# Substitutions in an antibody Fv against a Trm112 family protein

The target is a Trm112 family protein from Gammaproteobacteria: MDRKLLEILRCPITKQPLKLLDSTHLETLNRLISEGEMCWADGTAVTEPITEALVTDNQTTIYEVEDGIPVMLEDRSLAADLIFSQ

The starting binder is an antibody Fv: VH: EVQLVESGGDLVKPGGSLKLSCAASGFTFSDSIMSWVRQTPDKRLEWVATINHDGSLSYYPDTVKGRFTISRDNAKNTLYLQMSSLKSEDTAMYYCTRIDLDNPDLGLAFDYWGQGTSVTVSS VL: NIMMTQSPSSLAVSAGEKVTMNCKSSQSLYESMLGGELLAWYQQKPGQSPKLLIYWASERYSGVPDRFTGSGSGTDFTLTISSVQTEDLAVYYCHQLTISLRSTFGGGTKLEIK

This is the structural model for those sequences.
Amino acid sequence: MDRKLLEILRCPITKQPLKLLDSTHLETLNRLISEGEMCWADGTAVTEPITEALVTDNQTTIYEVEDGIPVMLEDRSLAADLIFSQ
Amino acid sequence: EVQLVESGGDLVKPGGSLKLSCAASGFTFSDSIMSWVRQTPDKRLEWVATINHDGSLSYYPDTVKGRFTISRDNAKNTLYLQMSSLKSEDTAMYYCTRIDLDNPDLGLAFDYWGQGTSVTVSS
Amino acid sequence: NIMMTQSPSSLAVSAGEKVTMNCKSSQSLYESMLGGELLAWYQQKPGQSPKLLIYWASERYSGVPDRFTGSGSGTDFTLTISSVQTEDLAVYYCHQLTISLRSTFGGGTKLEIK
């Protein structure tokens, strides 16, 4: 993801700044996906691994990045609580 | 003080190849997103490629995907467009443009355009 | 792909007249991650490169006279010149560029001065 573009983006719901989800938390996310534990905000199951993601600075909301471009739809967000609650 | 100077436009035959260059100065090139936009003889504007700051990501419309490659050399402050399998519809003036993210009040727009370099694809 | 449609394709007016030209997109240009309408207008005078005229649908770029007004939202946008000057002879293009870093232009509106 382009670093200058990332600096100007804000979460459309909370207006929080965004940062890249680090590799450790991305691995945790993908383990939870493989276990059937993750749903999109519309309630549908996440069925494919995520290769790049953004997280709000307050660690509440995750957005997938596809081909260096974030998928910034409310219905396509993930709650971050299972990733950071430990 | 921002300058974008395109070069490398020429007359080429269909199926041929050509490499365009854009020399940049007056801004931090290595922090910029760069694009190529072409203007066909009927005066229509068409975006043809975008490249991110370090060259790791590039984007193309379907009309040129697989035939054109955008690249950059940040040490030389130079943007490139490698064109192959050229067709008559690729005949255009090719402009180098930037997206200035150092001024976020501009949003996403092409705030600076070069003067262009002319490409003619003809038998 | 977002389709951009401009109308009219050309028009001719006398100096001092008001001109309105339209741009429609096939999808909303509102970008929630940036909080605005990502529509720009460019002016291209004869023999020159395009120049940024309007960004954020309605904001004038530096040095643009206040006779130029951009307006609209969602899918419907207008550029208005309140009192056309002879130096406004140009083709005007609307343009979308979102965080996808893909962009499309309208077909242009050619403004001629009688």

The site combines the target's charged N-terminus (D2, R3, K4), a hydrophobic helix face (L5, I8), and loops spanning L9–P12 and D67–M72. Numbering runs sequentially along each chain, without an antibody scheme. The structures and binding effects are plausible, but all are computed rather than measured. Each step is compared with the reference, the best design so far.

## 1. Heavy-chain Y59I and D102E

If heavy-chain Y59I and D102E are introduced, binding is predicted to weaken. In CDR-H2, Y59 hydrogen-bonds to the target's D67 backbone and lies against I69, whereas isoleucine has no hydroxyl and only grazes I69. In CDR-H3, the longer glutamate loses the salt bridge to target K4. Either loss could matter.

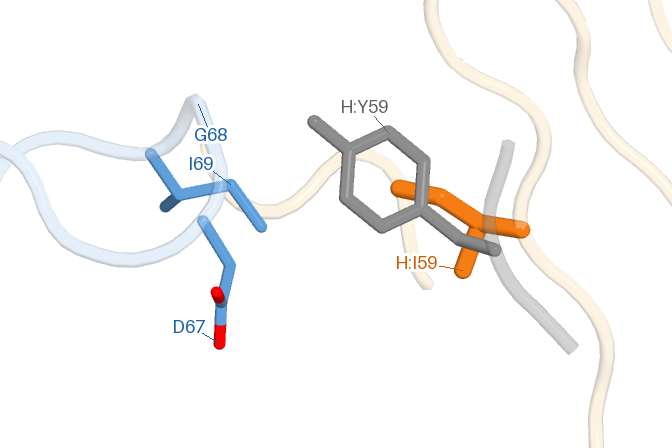
Heavy-chain Y59I near target D67, G68 and I69, with the old side chain gray, the new one orange and the target blue. Dashes in these pictures mark polar contacts in a single prediction; the discussion ignores those that don't recur across predictions.

## 2. Heavy-chain L57F and light-chain E37N

Heavy-chain L57F with light-chain E37N leaves predicted binding about the same. Phenylalanine stays against target G68 and trades M1 for D67, apparently an even exchange. Light-chain position 37 makes no lasting contact in either form. The starting design remains the reference.

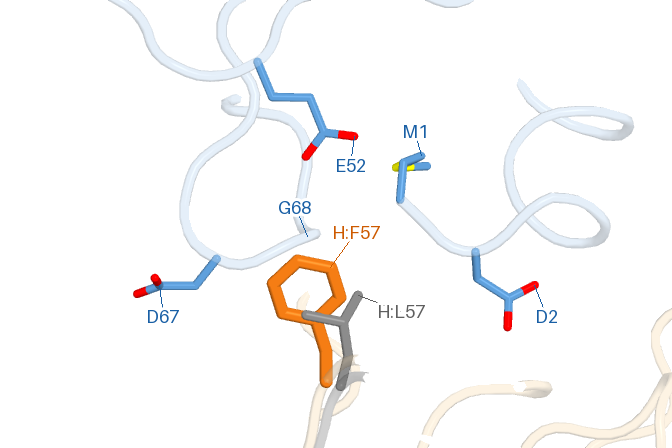
Heavy-chain L57F near target M1, D2, D67 and G68.

## 3. Light-chain S32A and I99R

Given light-chain S32A and I99R, the binder is predicted to bind far worse. S32 only brushes target P12 and M72, while I99, in CDR-L3, rests on P70. The variant has no reliable modelled pose, but a charged arginine seems ill suited to this nonpolar patch.

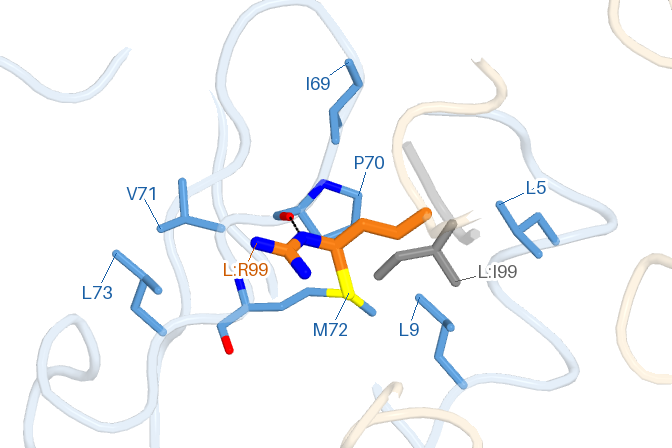
Light-chain I99R near target L5, L9 and I69–L73.

## 4. Heavy-chain D31K and light-chain S100F

With heavy-chain D31K and light-chain S100F, binding is expected to weaken sharply. D31 pairs with target R3 and touches K4, so lysine could bring repulsion. Phenylalanine may also be too large where S100 skims target I69. No dependable pose emerges to test either idea.

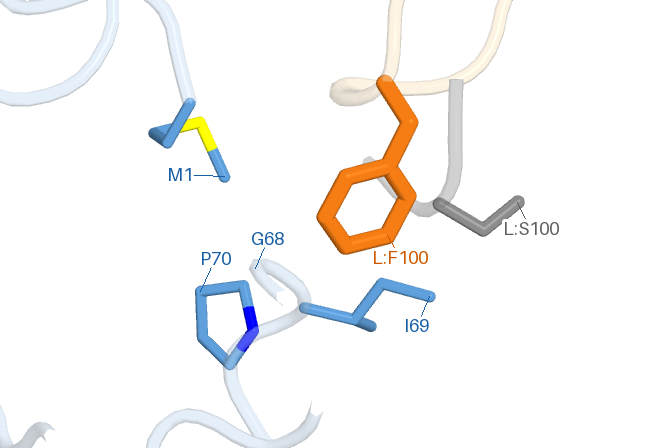
Light-chain S100F near target M1 and G68–P70.

## 5. Heavy-chain Y59R and light-chain L101I

Heavy-chain Y59R with light-chain L101I weakens predicted binding. Arginine replaces the ring lying on target I69, and isoleucine moves the branch point of a side chain fitted against target L5 and I69. Both could disturb packing, though the pose is too uncertain to say.

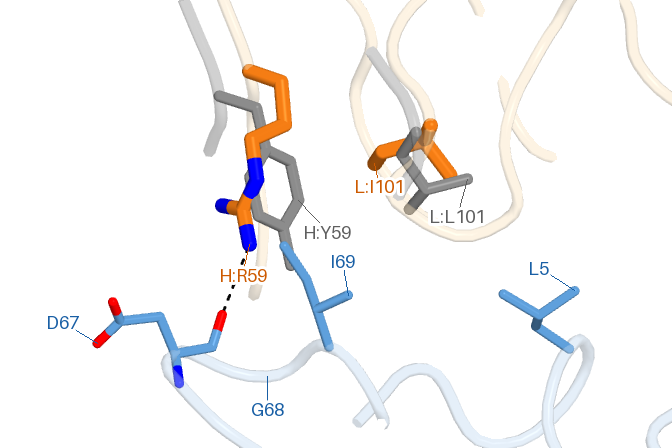
Heavy-chain Y59R and light-chain L101I near target L5 and D67–I69.

## 6. Heavy-chain Y59D and light-chain L34W

If the binder receives heavy-chain Y59D and light-chain L34W, it is expected to bind much worse. Aspartate would put a short, acidic side chain near target D67. Tryptophan may crowd target I8 and L9, where L34 of CDR-L1 sits. Without a trustworthy pose, both explanations remain inferences.

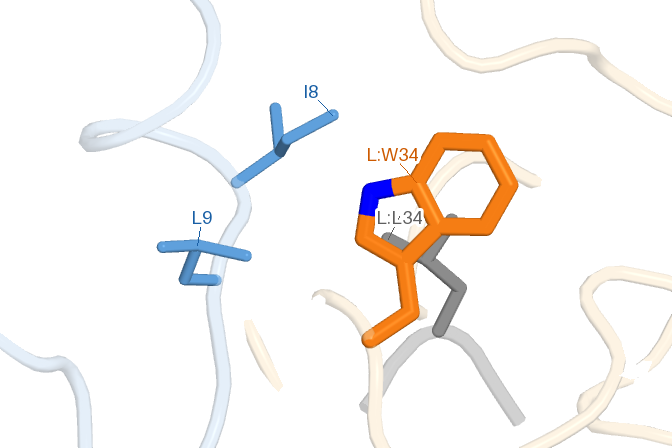
Light-chain L34W beside target I8 and L9.

## 7. Heavy-chain L57H and light-chain M33W

If heavy-chain L57H and light-chain M33W are introduced, binding is predicted to improve. M33 touches target L9 and M72, whereas tryptophan spreads across L9, P12, L18, Y63 and P70, keeping the backbone-to-backbone hydrogen bond with R10. The indole appears to fill a broad hydrophobic pocket.

Histidine lies against target D67 and G68, as phenylalanine does in step 2, and adds a hydrogen bond to the G68 backbone. Either substitution could supply the gain, and both carry forward in the new reference.

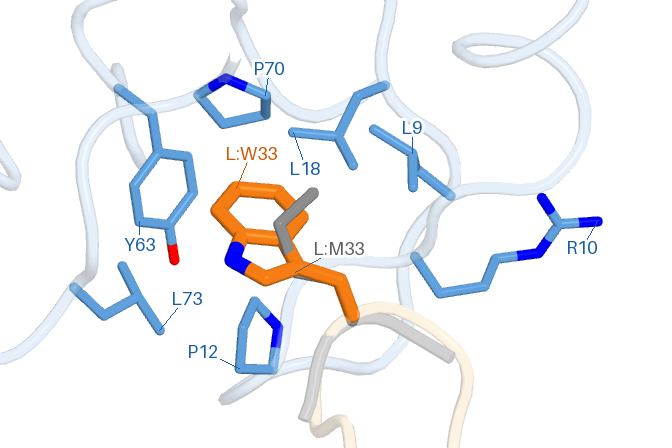
Light-chain M33W among target L9, R10, P12, L18, Y63 and P70.

## 8. Heavy-chain Y59Q and light-chain L34I

Heavy-chain Y59Q with light-chain L34I greatly weakens predicted binding. Glutamine keeps neither of tyrosine's contacts, while isoleucine still meets target I8 and L9. Elsewhere, heavy-chain H57 loses its hydrogen bond, and light-chain S32 and W33 lose target P12 and L9 respectively, suggesting that the disturbance spreads.

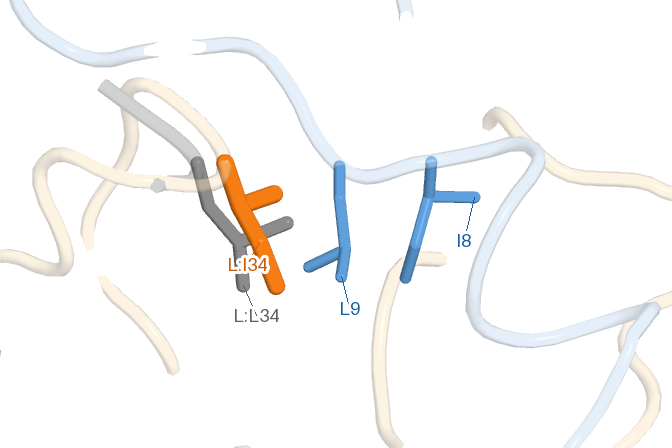
Light-chain L34I beside target I8 and L9.

## 9. Heavy-chain D31Y and Y59T

Given heavy-chain D31Y and Y59T, the binder is predicted to bind far worse. The first removes an acid beside target K4. The second retains a hydroxyl, but probably on too short a side chain to reach the target's D67 backbone. The model yields no convincing pose to check this against.

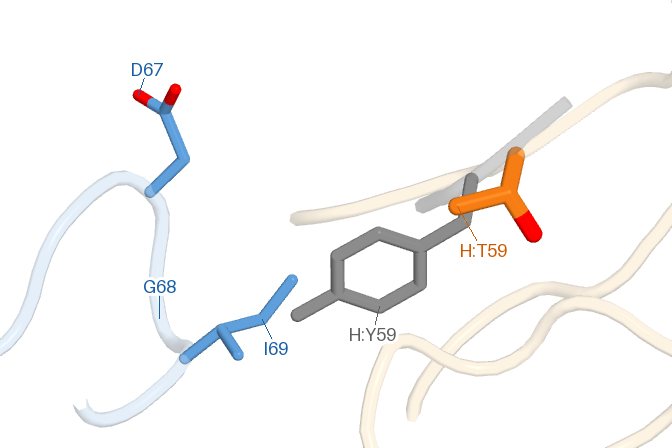
Heavy-chain Y59T near target D67, G68 and I69.

## 10. Heavy-chain I33Y and light-chain L34F

With heavy-chain I33Y and light-chain L34F, binding is expected to fall steeply. Aromatic rings replace smaller aliphatic side chains, one against target D2 and the other against I8 and L9. Crowding is a reasonable guess, but the pose is unresolved.

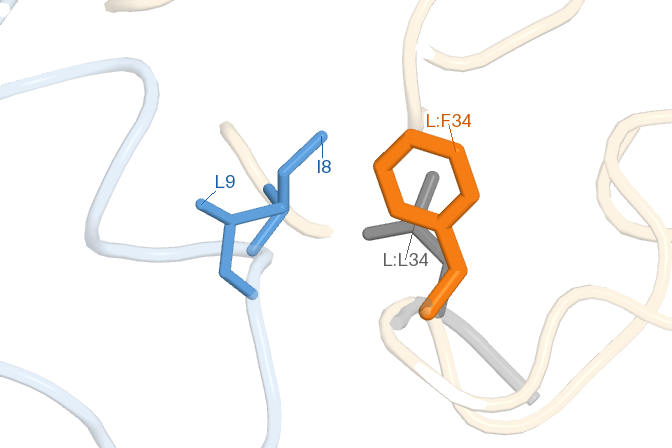
Light-chain L34F beside target I8 and L9.

## 11. Heavy-chain D54S and Y59F

Heavy-chain D54S with Y59F weakens predicted binding. Phenylalanine preserves the packing on target I69 but cannot hydrogen-bond to the D67 backbone, and a new contact from light-chain L101 to I69 does not compensate. Position 54 has no steady contact either way. That points toward the missing hydroxyl, although an indirect effect of D54S remains possible.

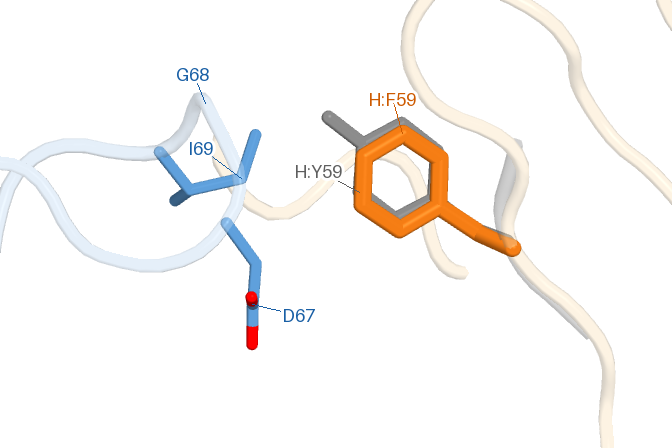
Heavy-chain Y59F near target D67, G68 and I69.

## 12. Heavy-chain I33V and D54S

If the binder receives heavy-chain I33V and D54S, it is predicted to bind worse. Valine, one carbon smaller, scarcely reaches target D2, although light-chain I99 picks up target L9. Looser packing on D2 could explain the result, but this step and the previous one share D54S, which may contribute to both.

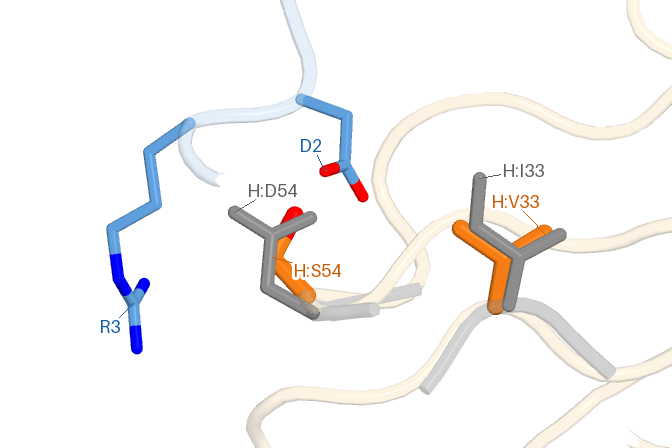
Heavy-chain I33V and D54S near target D2 and R3.

## 13. Heavy-chain I33H and light-chain W33F

If heavy-chain I33H and light-chain W33F are introduced, binding is predicted to weaken greatly. Heavy-chain H33 and N52 gain hydrogen bonds to target D2, but H53 loses its packing and backbone hydrogen bond there, and H57 leaves target D67.

Phenylalanine keeps the backbone bond to target R10 and contacts with P12, L18 and Y63, but gives up L9 and P70 while gaining M72. The new hydrogen bonds apparently cannot make up for the altered fit at the two sites.

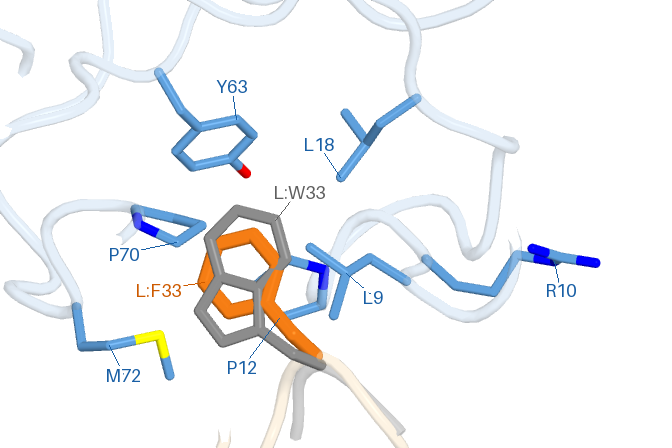
Light-chain W33F among target L9, R10, P12, L18, Y63, P70 and M72.

## 14. Heavy-chain N52T and H53S

Heavy-chain N52T with H53S strengthens predicted binding. Threonine rests on target D2 as asparagine does, and serine keeps both of histidine's hydrogen bonds to D2 without the ring's packing. Light-chain L101 gains target I69, while heavy-chain D102 loses its salt bridge to K4. Compact hydroxyl side chains may seat the aspartate more comfortably, but the contacts do not clearly explain the gain. Both substitutions join the reference.

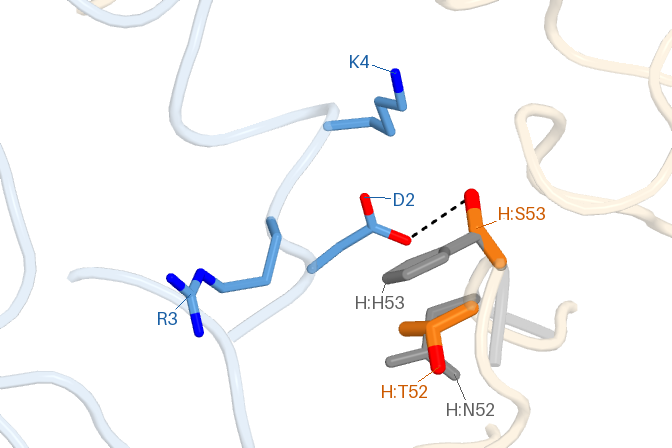
Heavy-chain N52T and H53S near target D2, R3 and K4.

## 15. Heavy-chain Y59N and light-chain L101G

Given heavy-chain Y59N and light-chain L101G, the binder is expected to bind worse. Both original side chains cover target I69, and neither replacement holds a contact, so the bond to the D67 backbone also goes. Light-chain I99 and S100 now meet I69, apparently an incomplete substitute, and heavy-chain I33 loses target D2.

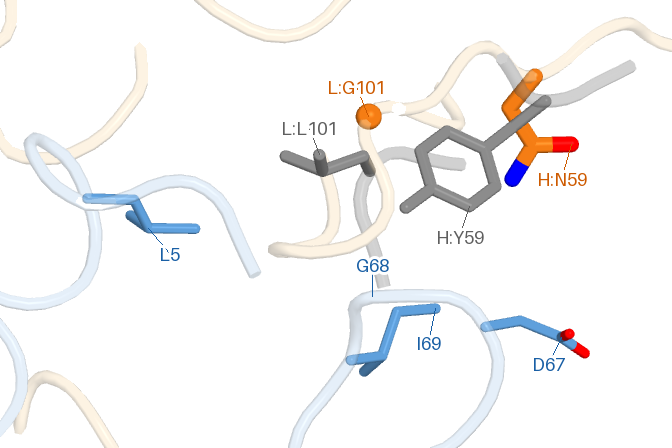
Heavy-chain Y59N and light-chain L101G near target L5 and D67–I69.

## The final design and what the target wants

The best design comes from step 14. It carries heavy-chain N52T, H53S and L57H with light-chain M33W, has a confidently modelled interface, and is predicted to bind far better than the start.

Its sequence is: VH: EVQLVESGGDLVKPGGSLKLSCAASGFTFSDSIMSWVRQTPDKRLEWVATITSDGSHSYYPDTVKGRFTISRDNAKNTLYLQMSSLKSEDTAMYYCTRIDLDNPDLGLAFDYWGQGTSVTVSS VL: NIMMTQSPSSLAVSAGEKVTMNCKSSQSLYESWLGGELLAWYQQKPGQSPKLLIYWASERYSGVPDRFTGSGSGTDFTLTISSVQTEDLAVYYCHQLTISLRSTFGGGTKLEIK

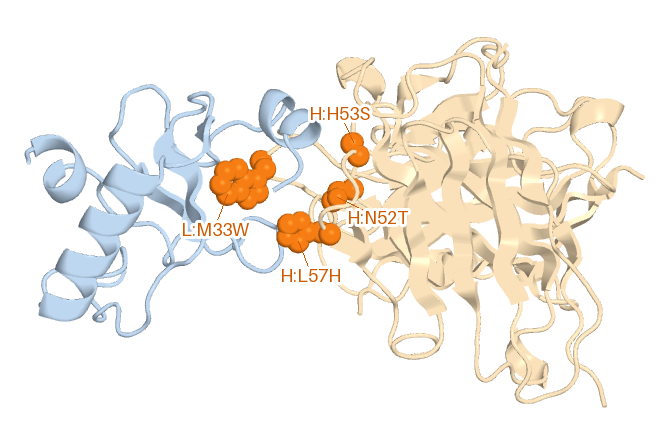
The final complex, with the target pale blue, the binder pale orange and the substituted side chains as orange spheres.

Because every step pairs two substitutions, preferences at single positions are inferences. In the light chain, the predictions favor a large aromatic, tryptophan, at 33, covering target L9, P12, L18, Y63, P70 and M72 while its backbone binds R10. Around it they favor aliphatic side chains: L34 on target I8 and L9, I99 on P70 and M72, and L101 on I69.

In the heavy chain, they favor tyrosine at 59, whose ring covers target I69 while its hydroxyl reaches the D67 backbone. Every variant replacing it is predicted to fare worse. H57 lies along target D67 and G68, although its hydrogen bond is absent from the final model. Target D2 appears to suit I33 packing together with the small, polar T52 and S53. An acidic D31 pairs with target K4, while heavy-chain L101 and P104, both left unchanged throughout, cover the helix.

The predictions argue against replacing heavy-chain Y59 or D31, changing the size of heavy-chain I33, shrinking light-chain W33, putting aromatics at light-chain 34 or 100, or placing a charge against target P70.